# Shaping a minibinder against the helices of FlgC

A helical surface that mixes greasy, polar and acidic side chains poses an awkward chemical problem. A binder has to cover the hydrocarbon without leaving nearby polar groups short of partners. The surface here belongs to flagellar biosynthesis protein FlgC from Thermodesulfobacteriota, and the binder was a 92-residue minibinder. All structures and outcomes below came from a prediction model, so they may not reflect real binding.

Target sequence: MIPAFNSALSGMQAFGTKIESNANNIANVSSEGFKKTRVTLSSQAPQGVKASVETVDKPGMIRLEETSEGTEAVELSNVDLAEELPESQLNVRFYQANMKTVEAADEMMESLLNIKG

Starting binder: SKFRRVVRRFIRYLEEGGIIESMKNPKHRRVVRRAIRVLRRFLAGKASPSELRRIIRELERAEREAGSKDIETREYLEALRDLAGISLKLIQ

Backbone model:
Amino acid sequence: MIPAFNSALSGMQAFGTKIESNANNIANVSSEGFKKTRVTLSSQAPQGVKASVETVDKPGMIRLEETSEGTEAVELSNVDLAEELPESQLNVRFYQANMKTVEAADEMMESLLNIKG
Amino acid sequence: SKFRRVVRRFIRYLEEGGIIESMKNPKHRRVVRRAIRVLRRFLAGKASPSELRRIIRELERAEREAGSKDIETREYLEALRDLAGISLKLIQ
């Protein structure tokens, strides 16, 4: 049983999923009608976290655009870069922190088991 | 420092420690060996996203089957599932 190793691996997985969600939302900020995703973390037994991905159905803002055929209403994505960009940076930092814990646990296991590296 | 090194060492830990043979359920032993094969393909740069997704689903099912009755096996399955999940993210 390697609780710290498993917990940190689950963290890498969860924050990796959050990073993917952030990246997808950012990539679609200008996509008409796009609905962002949000990742929810929950605890799991015996230790660690699990990620669940869901779509946020809140409507985006409406922009009126002038065309040769008149004014048209365009629904923007519901992505807010002021939220997504800082969140993405935090998720990267949490991912990296969990990776460092995985690396430390891996090195301890090698030392204890005397495994050729 | 590198995720691939972690994967490589965890595979060795499972194979050289007699851990796989100690698993009571033969279905779990087979899933673990299959997961090791897929992860070795990942280490060689040959794993496809589809085979990684498939082994992740197999690992998740095995985790549920092990439940609370075989916590030690479940923890190894969970580690493999997370390693495969991270591997999938790295090749996409």
């Amino acid at each position: 049983m390697i609780p710290a190793f498993n917990s940190a691996l689950s963290g890498m997985q969860a924050f990796g999923t959050k990073i993917e969600s952030n990246a997808n939302n950012i990539a679609n900020v200008s996509s008409e009608g796009f609905k962002k995703t949000r990742v929810t973390l929950s605890s799991q037994a015996p230790q660690g976290v699990k990620a669940s991905v869901e779509t946020v159905d809140k409507p985006g803002m409406i922009r009126l655009e002038e065309t040769s055929e008149g004014t048209e209403a365009v629904e923007l994505s519901n992505v807010d870069l002021a939220e997504e960009l800082p969140e993405s940076q935090l998720n990267v930092r949490f991912y990296q922190a969990n990776m460092k814990t995985v690396e430390a646990a891996d090195e301890m296991m090698e030392s204890l088991l005397n495994i050729k590296g | 420092s590198k995720f691939r090194r972690v994967v490589r060492r965890f595979i060795r830990y499972l194979e050289e420690g007699g851990i796989i043979e100690s698993m009571k359920n033969p279905k779990h032993r087979r899933v673990v060996r299959r997961a090791i094969r897929v992860l070795r393909r990942f280490l060689a740069g040959k794993a496809s996203p589809s085979e990684l997704r498939r082994i992740i689903r197999e690992l998740e099912r095995a985790e549920r089957e092990a439940g609370s009755k075989d916590i030690e096996t479940r923890e190894y399955l969970e580690a493999l599932r997370d390693l495969a999940g991270i591997s999938l993210k790295l090749i996409q």

In the starting model, binder helix 1 lay across the target's F5, V102, D106 and E110, while helix 4 ran along the target from N6 to E20. A script chose the mutations, and each variant was compared with the best design so far, called the parent.

## 1. A79E

From what the model says, A79E likely enhanced binding. On binder helix 4, A79 had only grazed the target's F5, N6 and L9. Glutamate packed against all of them and hydrogen-bonded to N6, so its longer reach and polar tip probably both helped. This variant became the parent.

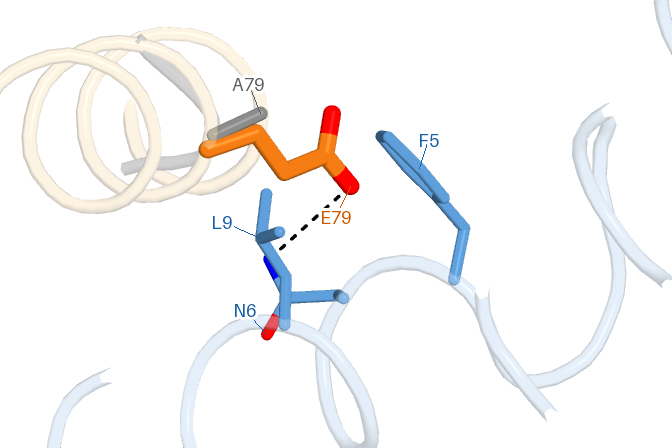
A79E beside target F5, N6 and L9, with the old side chain in gray, the new one in orange and target residues in blue. Dashes in these pictures mark polar contacts in a single prediction; only those that persist from model to model count as bonds in the text.

## 2. D82R

Following D82R, predicted binding fell sharply, and the model could no longer place the binder reliably. Binder D82, about a turn further along helix 4, had rested against target L9 and Q13. A long, positively charged side chain may be hard to accommodate there.

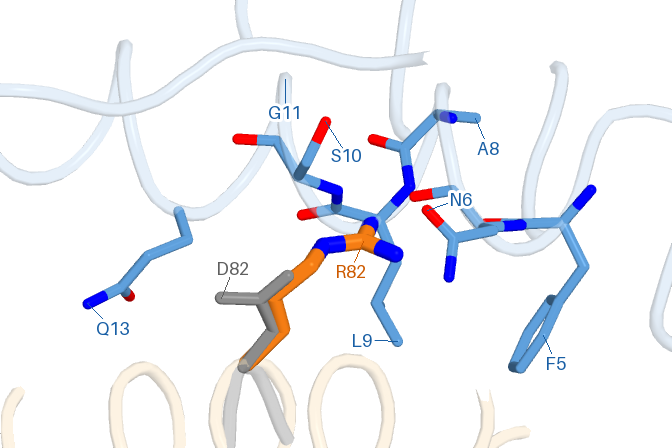
D82R laid onto the parent's pose, near target N6, L9, S10 and Q13.

## 3. D82L

According to the structural model, D82L left binding about the same. Leucine kept the aspartate's packing against target L9 and Q13 and added S10, but binder E75 lost its backbone hydrogen bond to target N6. The gains and losses may have cancelled, and the parent stayed.

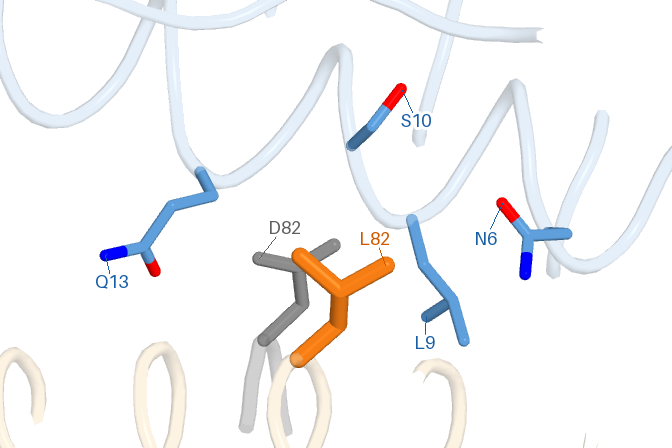
D82L with target N6, L9, S10 and Q13.

## 4. R9H/E79A/D82L

The model suggested that R9H/E79A/D82L strengthened binding. On helix 1, binder R9 had formed salt bridges with target D106 and E110. Histidine gave those up, but still packed on both residues and hydrogen-bonded to D106. On helix 4, the restored A79 touched only target F5, while L82 covered N6, L9 and S10.

No single mutation can take the credit, particularly as D82L alone had been neutral. The combination became the parent, carrying H9 and L82 forward and dropping E79.

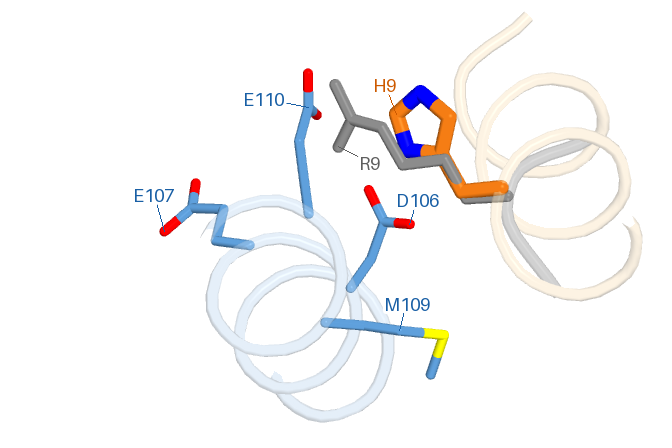
R9H with target D106, E107, M109 and E110.

## 5. A79I

After A79I, modelled binding was far weaker, with no dependable pose. Binder A79 had packed on target F5. Glutamate had fitted here in an earlier parent, so size alone is an unlikely explanation. Isoleucine branches right beside the backbone, and that bulk may not suit the space.

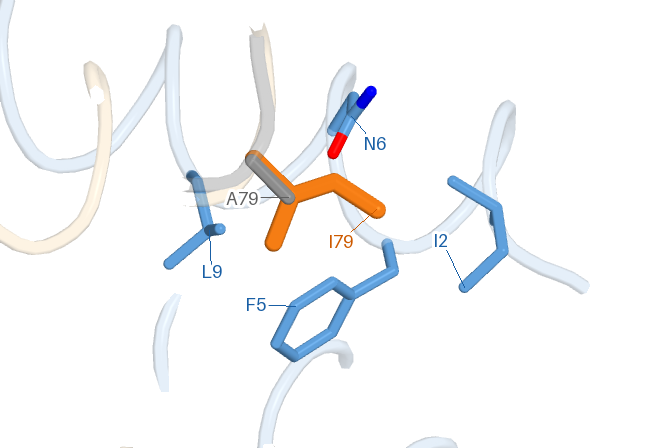
A79I laid onto the parent's pose, near target I2, F5, N6 and L9.

## 6. G85K

In the structural model, G85K decreased binding. Lysine packed on target Q13, which the glycine on binder helix 4 had hardly reached. Over on helix 1, E16 replaced Y13 against target L113. These contacts do not clearly explain the decline, but touching more of Q13 was not enough to help.

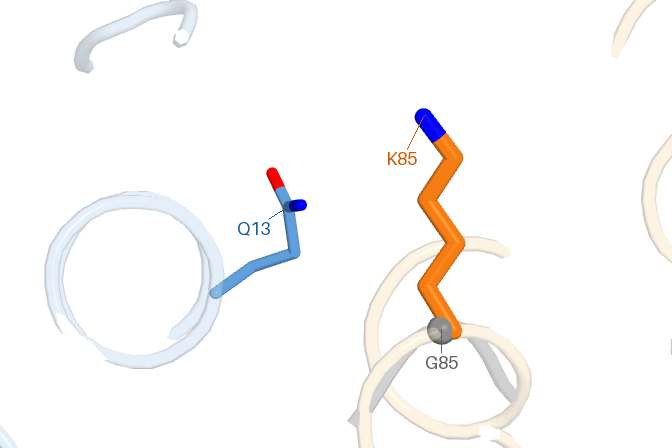
G85K next to target Q13.

## 7. E78T

Going by the model, E78T likely diminished binding. Binder E78, on helix 4, had both packed on target N6 and hydrogen-bonded to it. Threonine kept only the packing, probably because it is too short to make the same bond. New hydrogen bonds to N6 from binder E75 and the backbone of A79 apparently did not compensate.

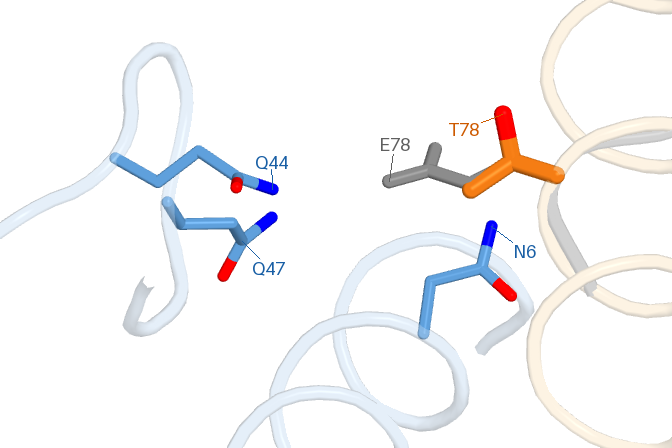
E78T with target N6, Q44 and Q47.

## 8. F3I/E78N/L82F

With F3I/E78N/L82F, the complex showed badly impaired predicted binding and no credible pose. Binder F3, on helix 1, had only brushed target M12 and M99, whereas E78 and L82 both engaged N6. Shortening a hydrogen-bond partner or crowding the surface with a ring could each have hurt, but the effects cannot be separated.

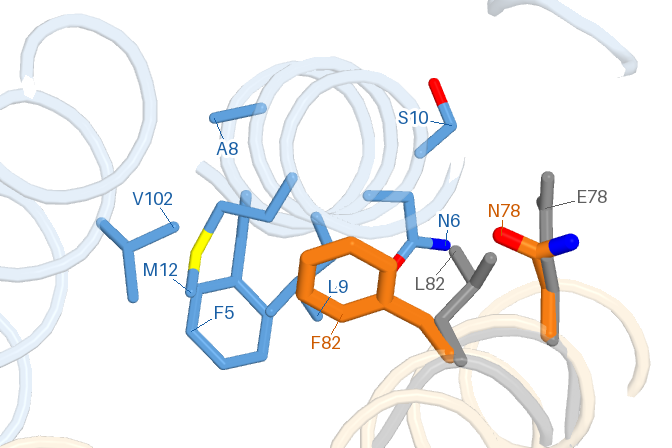
L82F and E78N laid onto the parent's pose, near target F5, N6, L9 and S10.

## 9. R5L/R12H/Y76F

According to the model, R5L/R12H/Y76F greatly reduced binding and left the binder's placement uncertain. In the parent, binder R5 had a salt bridge to target D106, R12 packed on L113, and Y76 packed on I2. Removing both arginines from helix 1, opposite an acidic patch, is a plausible but unisolated cause.

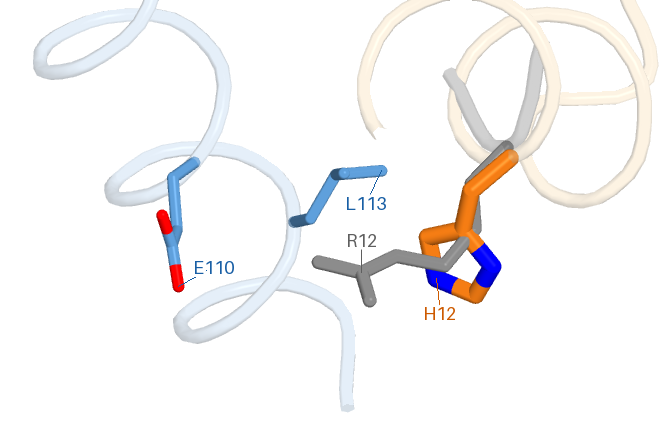
R12H laid onto the parent's pose, near target E110 and L113.

## 10. V6R/H9K/G85Q

The prediction for V6R/H9K/G85Q was much weaker binding, without a trustworthy pose. Binder V6 had nestled against target F5, V102 and D106, H9 had hydrogen-bonded to D106, and G85 had skimmed Q13. Arginine looks a poor fit for valine's largely hydrophobic seat, although either of the other mutations may have contributed.

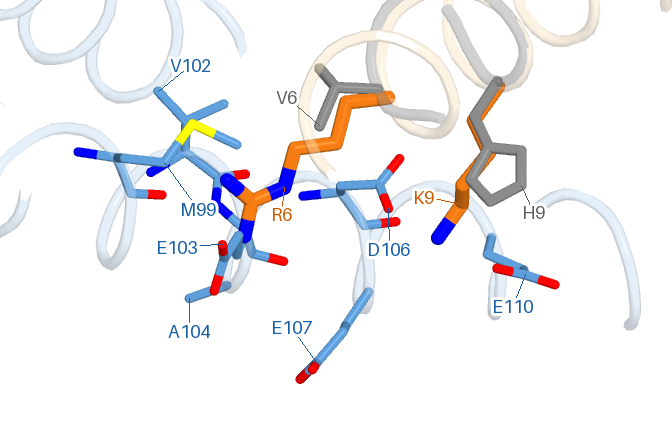
V6R and H9K laid onto the parent's pose, near target V102, E103, D106 and E110.

## 11. K2P

Following K2P, predicted binding was essentially unchanged. Proline still packed on target E103 but lost the lysine's salt bridge to it, and binder R5 lost its bridge to D106. Those charge pairs seemingly mattered little, and proline is often tolerated at the start of a helix. The parent kept K2.

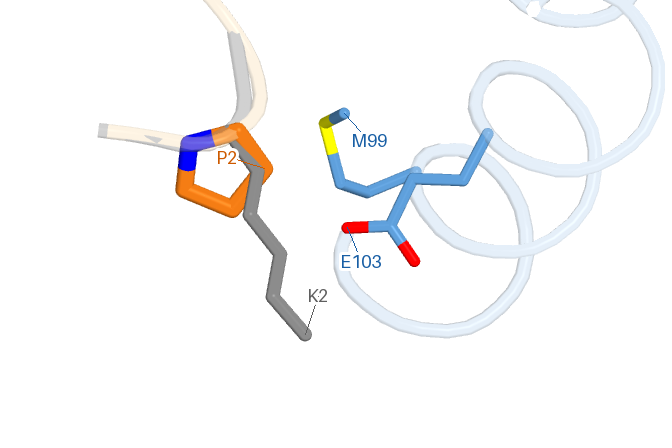
K2P with target M99 and E103.

## 12. E75M

According to the structural model, E75M cut binding severely, and no convincing pose remained. Binder E75, on helix 4, had packed on target P3 and made a backbone hydrogen bond to N6. Methionine could in principle preserve both, so the contacts leave this result unexplained.

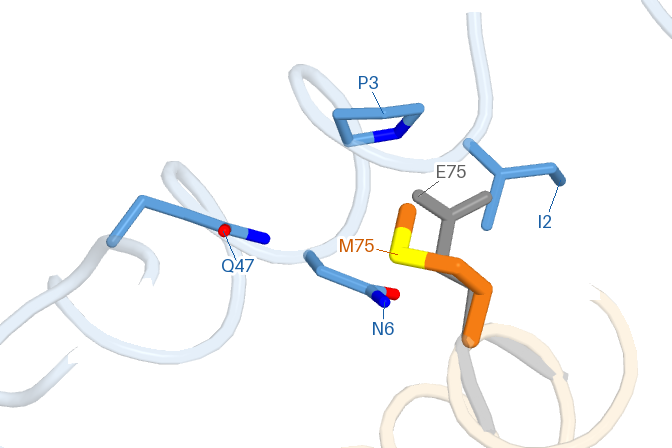
E75M laid onto the parent's pose, near target I2, P3, N6 and Q47.

## 13. L82F/L83I/G85D

From what the model says, L82F/L83I/G85D likely weakened binding a great deal, leaving no reliable pose. Binder L82 and L83 had both packed on target L9, with G85 close to Q13. Reshaping both leucines may have spoiled that fit, though the added aspartate could also be responsible.

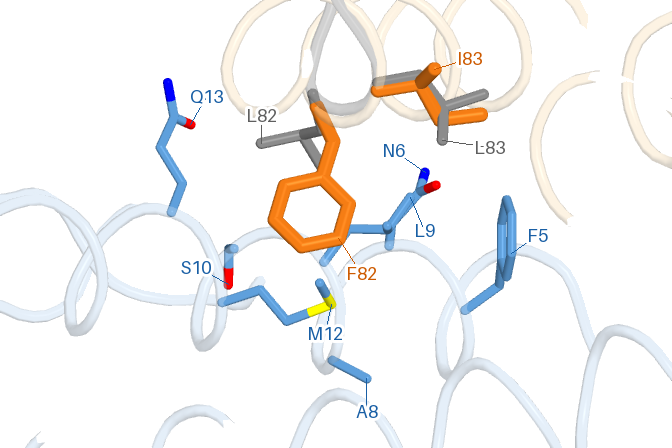
L82F and L83I laid onto the parent's pose, near target N6, L9, S10 and M12.

## 14. R12I/R74L/A79P

Following R12I/R74L/A79P, the complex showed impaired predicted binding. Binder position 12 shifted from target L113 to I115, and position 74 still only grazed P46. P79 added N6 to alanine's contact with F5, but neighboring E78 lost its hydrogen bond to N6. Proline may have distorted helix 4, although it was not tested alone.

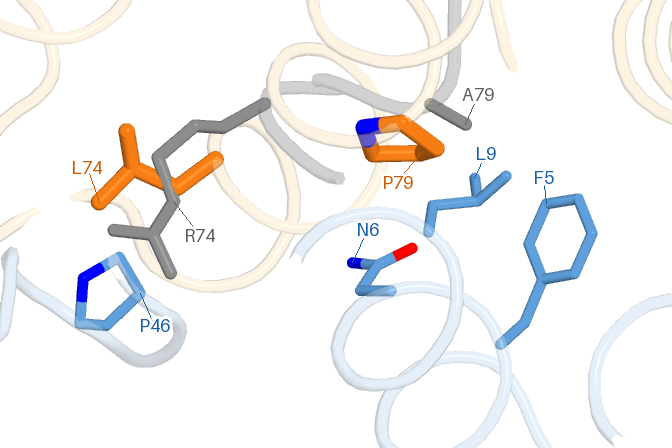
A79P and R74L with target F5, N6, L9 and P46.

## 15. Y13R

In the structural model, Y13R increased binding. The tyrosine on binder helix 1 had packed on target M109 and L113. Arginine kept the M109 contact and formed salt bridges with D106 and E110. Binder R12 also paired with E110, while R5 let go of D106.

Arginine probably suits this spot because its hydrocarbon stem can lie on methionine while its charged tip reaches the acids. This variant became the parent.

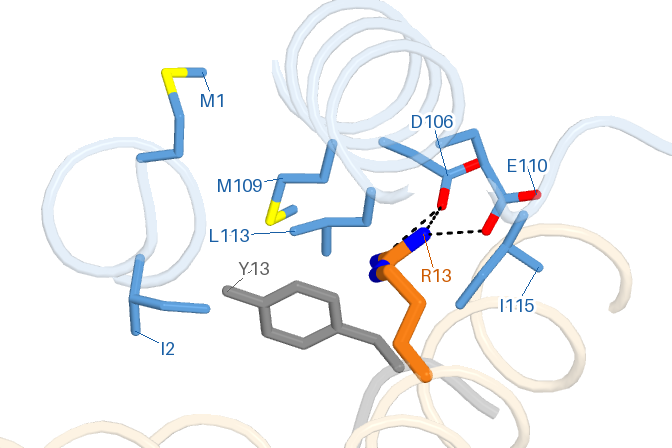
Y13R with target D106, M109, E110 and L113.

## 16. R12K/L82F/L83F

The model pointed to far poorer binding for R12K/L82F/L83F and could not settle on a pose. Binder R12 had formed a salt bridge with target E110, and both leucines had packed on L9. Since lysine keeps the charge, the bulky rings are the likelier suspects. Every variant containing F82 fared this badly, but each carried other mutations too.

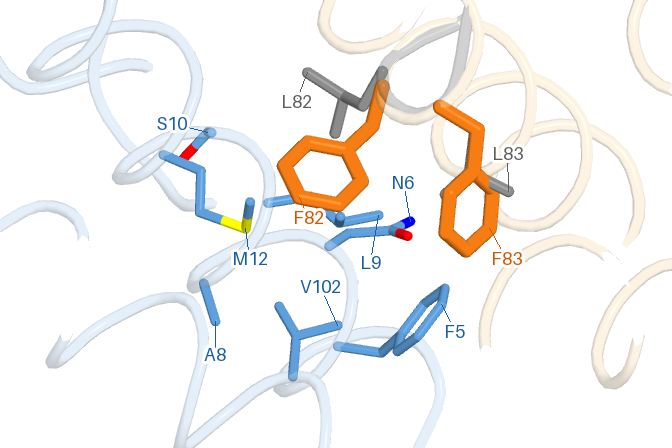
L82F and L83F laid onto the parent's pose, near target F5, N6, L9 and M12.

## 17. E75R

After E75R, modelled binding stayed about the same. Like glutamate, arginine packed on target I2 and P3 and kept the backbone hydrogen bond to N6. The sign of the charge seemed unimportant. Given the methionine result on the previous parent, a polar tip may matter here. The parent was retained.

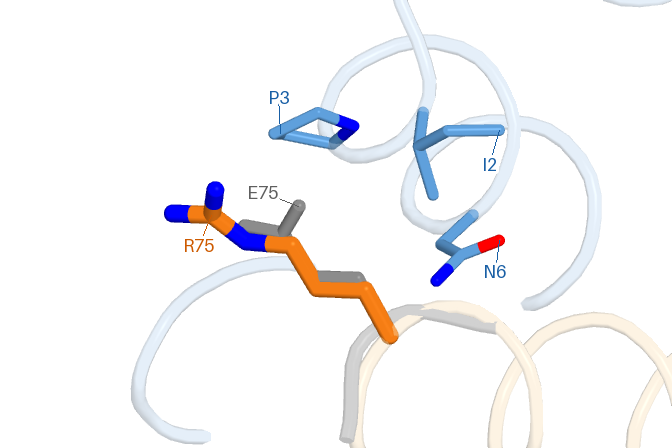
E75R with target I2, P3 and N6.

## What the predictions favor

The best design came from variant 15 and differed from the start by R9H/Y13R/D82L. Its predicted binding was far better than the starting binder's, and the model was confident in its interface.

Final binder: SKFRRVVRHFIRRLEEGGIIESMKNPKHRRVVRRAIRVLRRFLAGKASPSELRRIIRELERAEREAGSKDIETREYLEALRLLAGISLKLIQ

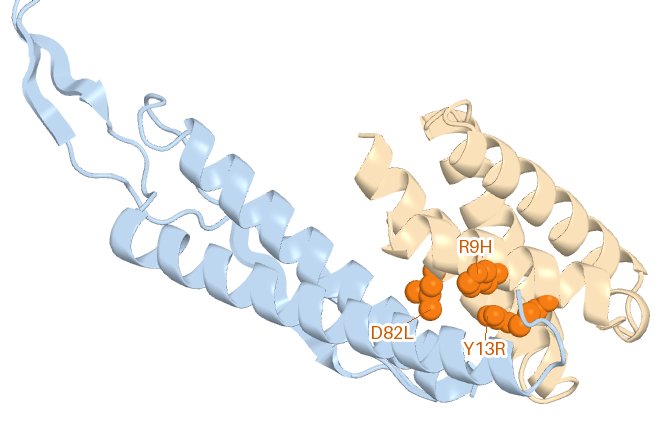
The final complex, with the target in pale blue, the binder in pale orange and side chains that differ from the start as orange spheres.

On binder helix 1, the predictions favor polar and positive partners for the target's D106 and E110. R13 has the clearest support, with H9 and R12 alongside it, while the salt bridge from K2 appeared dispensable. V6 and F10 supply hydrophobic cover for target F5.

On helix 4, they favor a side chain at 78 that can hydrogen-bond to target N6, as glutamate did, and alanine at 79, where glutamate also worked in an earlier parent. Position 75 accepted a long side chain of either charge. L82, L83 and I86 cover target L9, and K89 pairs with T17 and E20, although I86 and K89 were never varied.

The single mutations argue against methionine at 75, threonine at 78, isoleucine at 79, arginine at 82 and lysine at 85. Arginine at 6, proline at 79 and aromatic rings at 82 or 83 also look risky, but that evidence came only from combined mutations.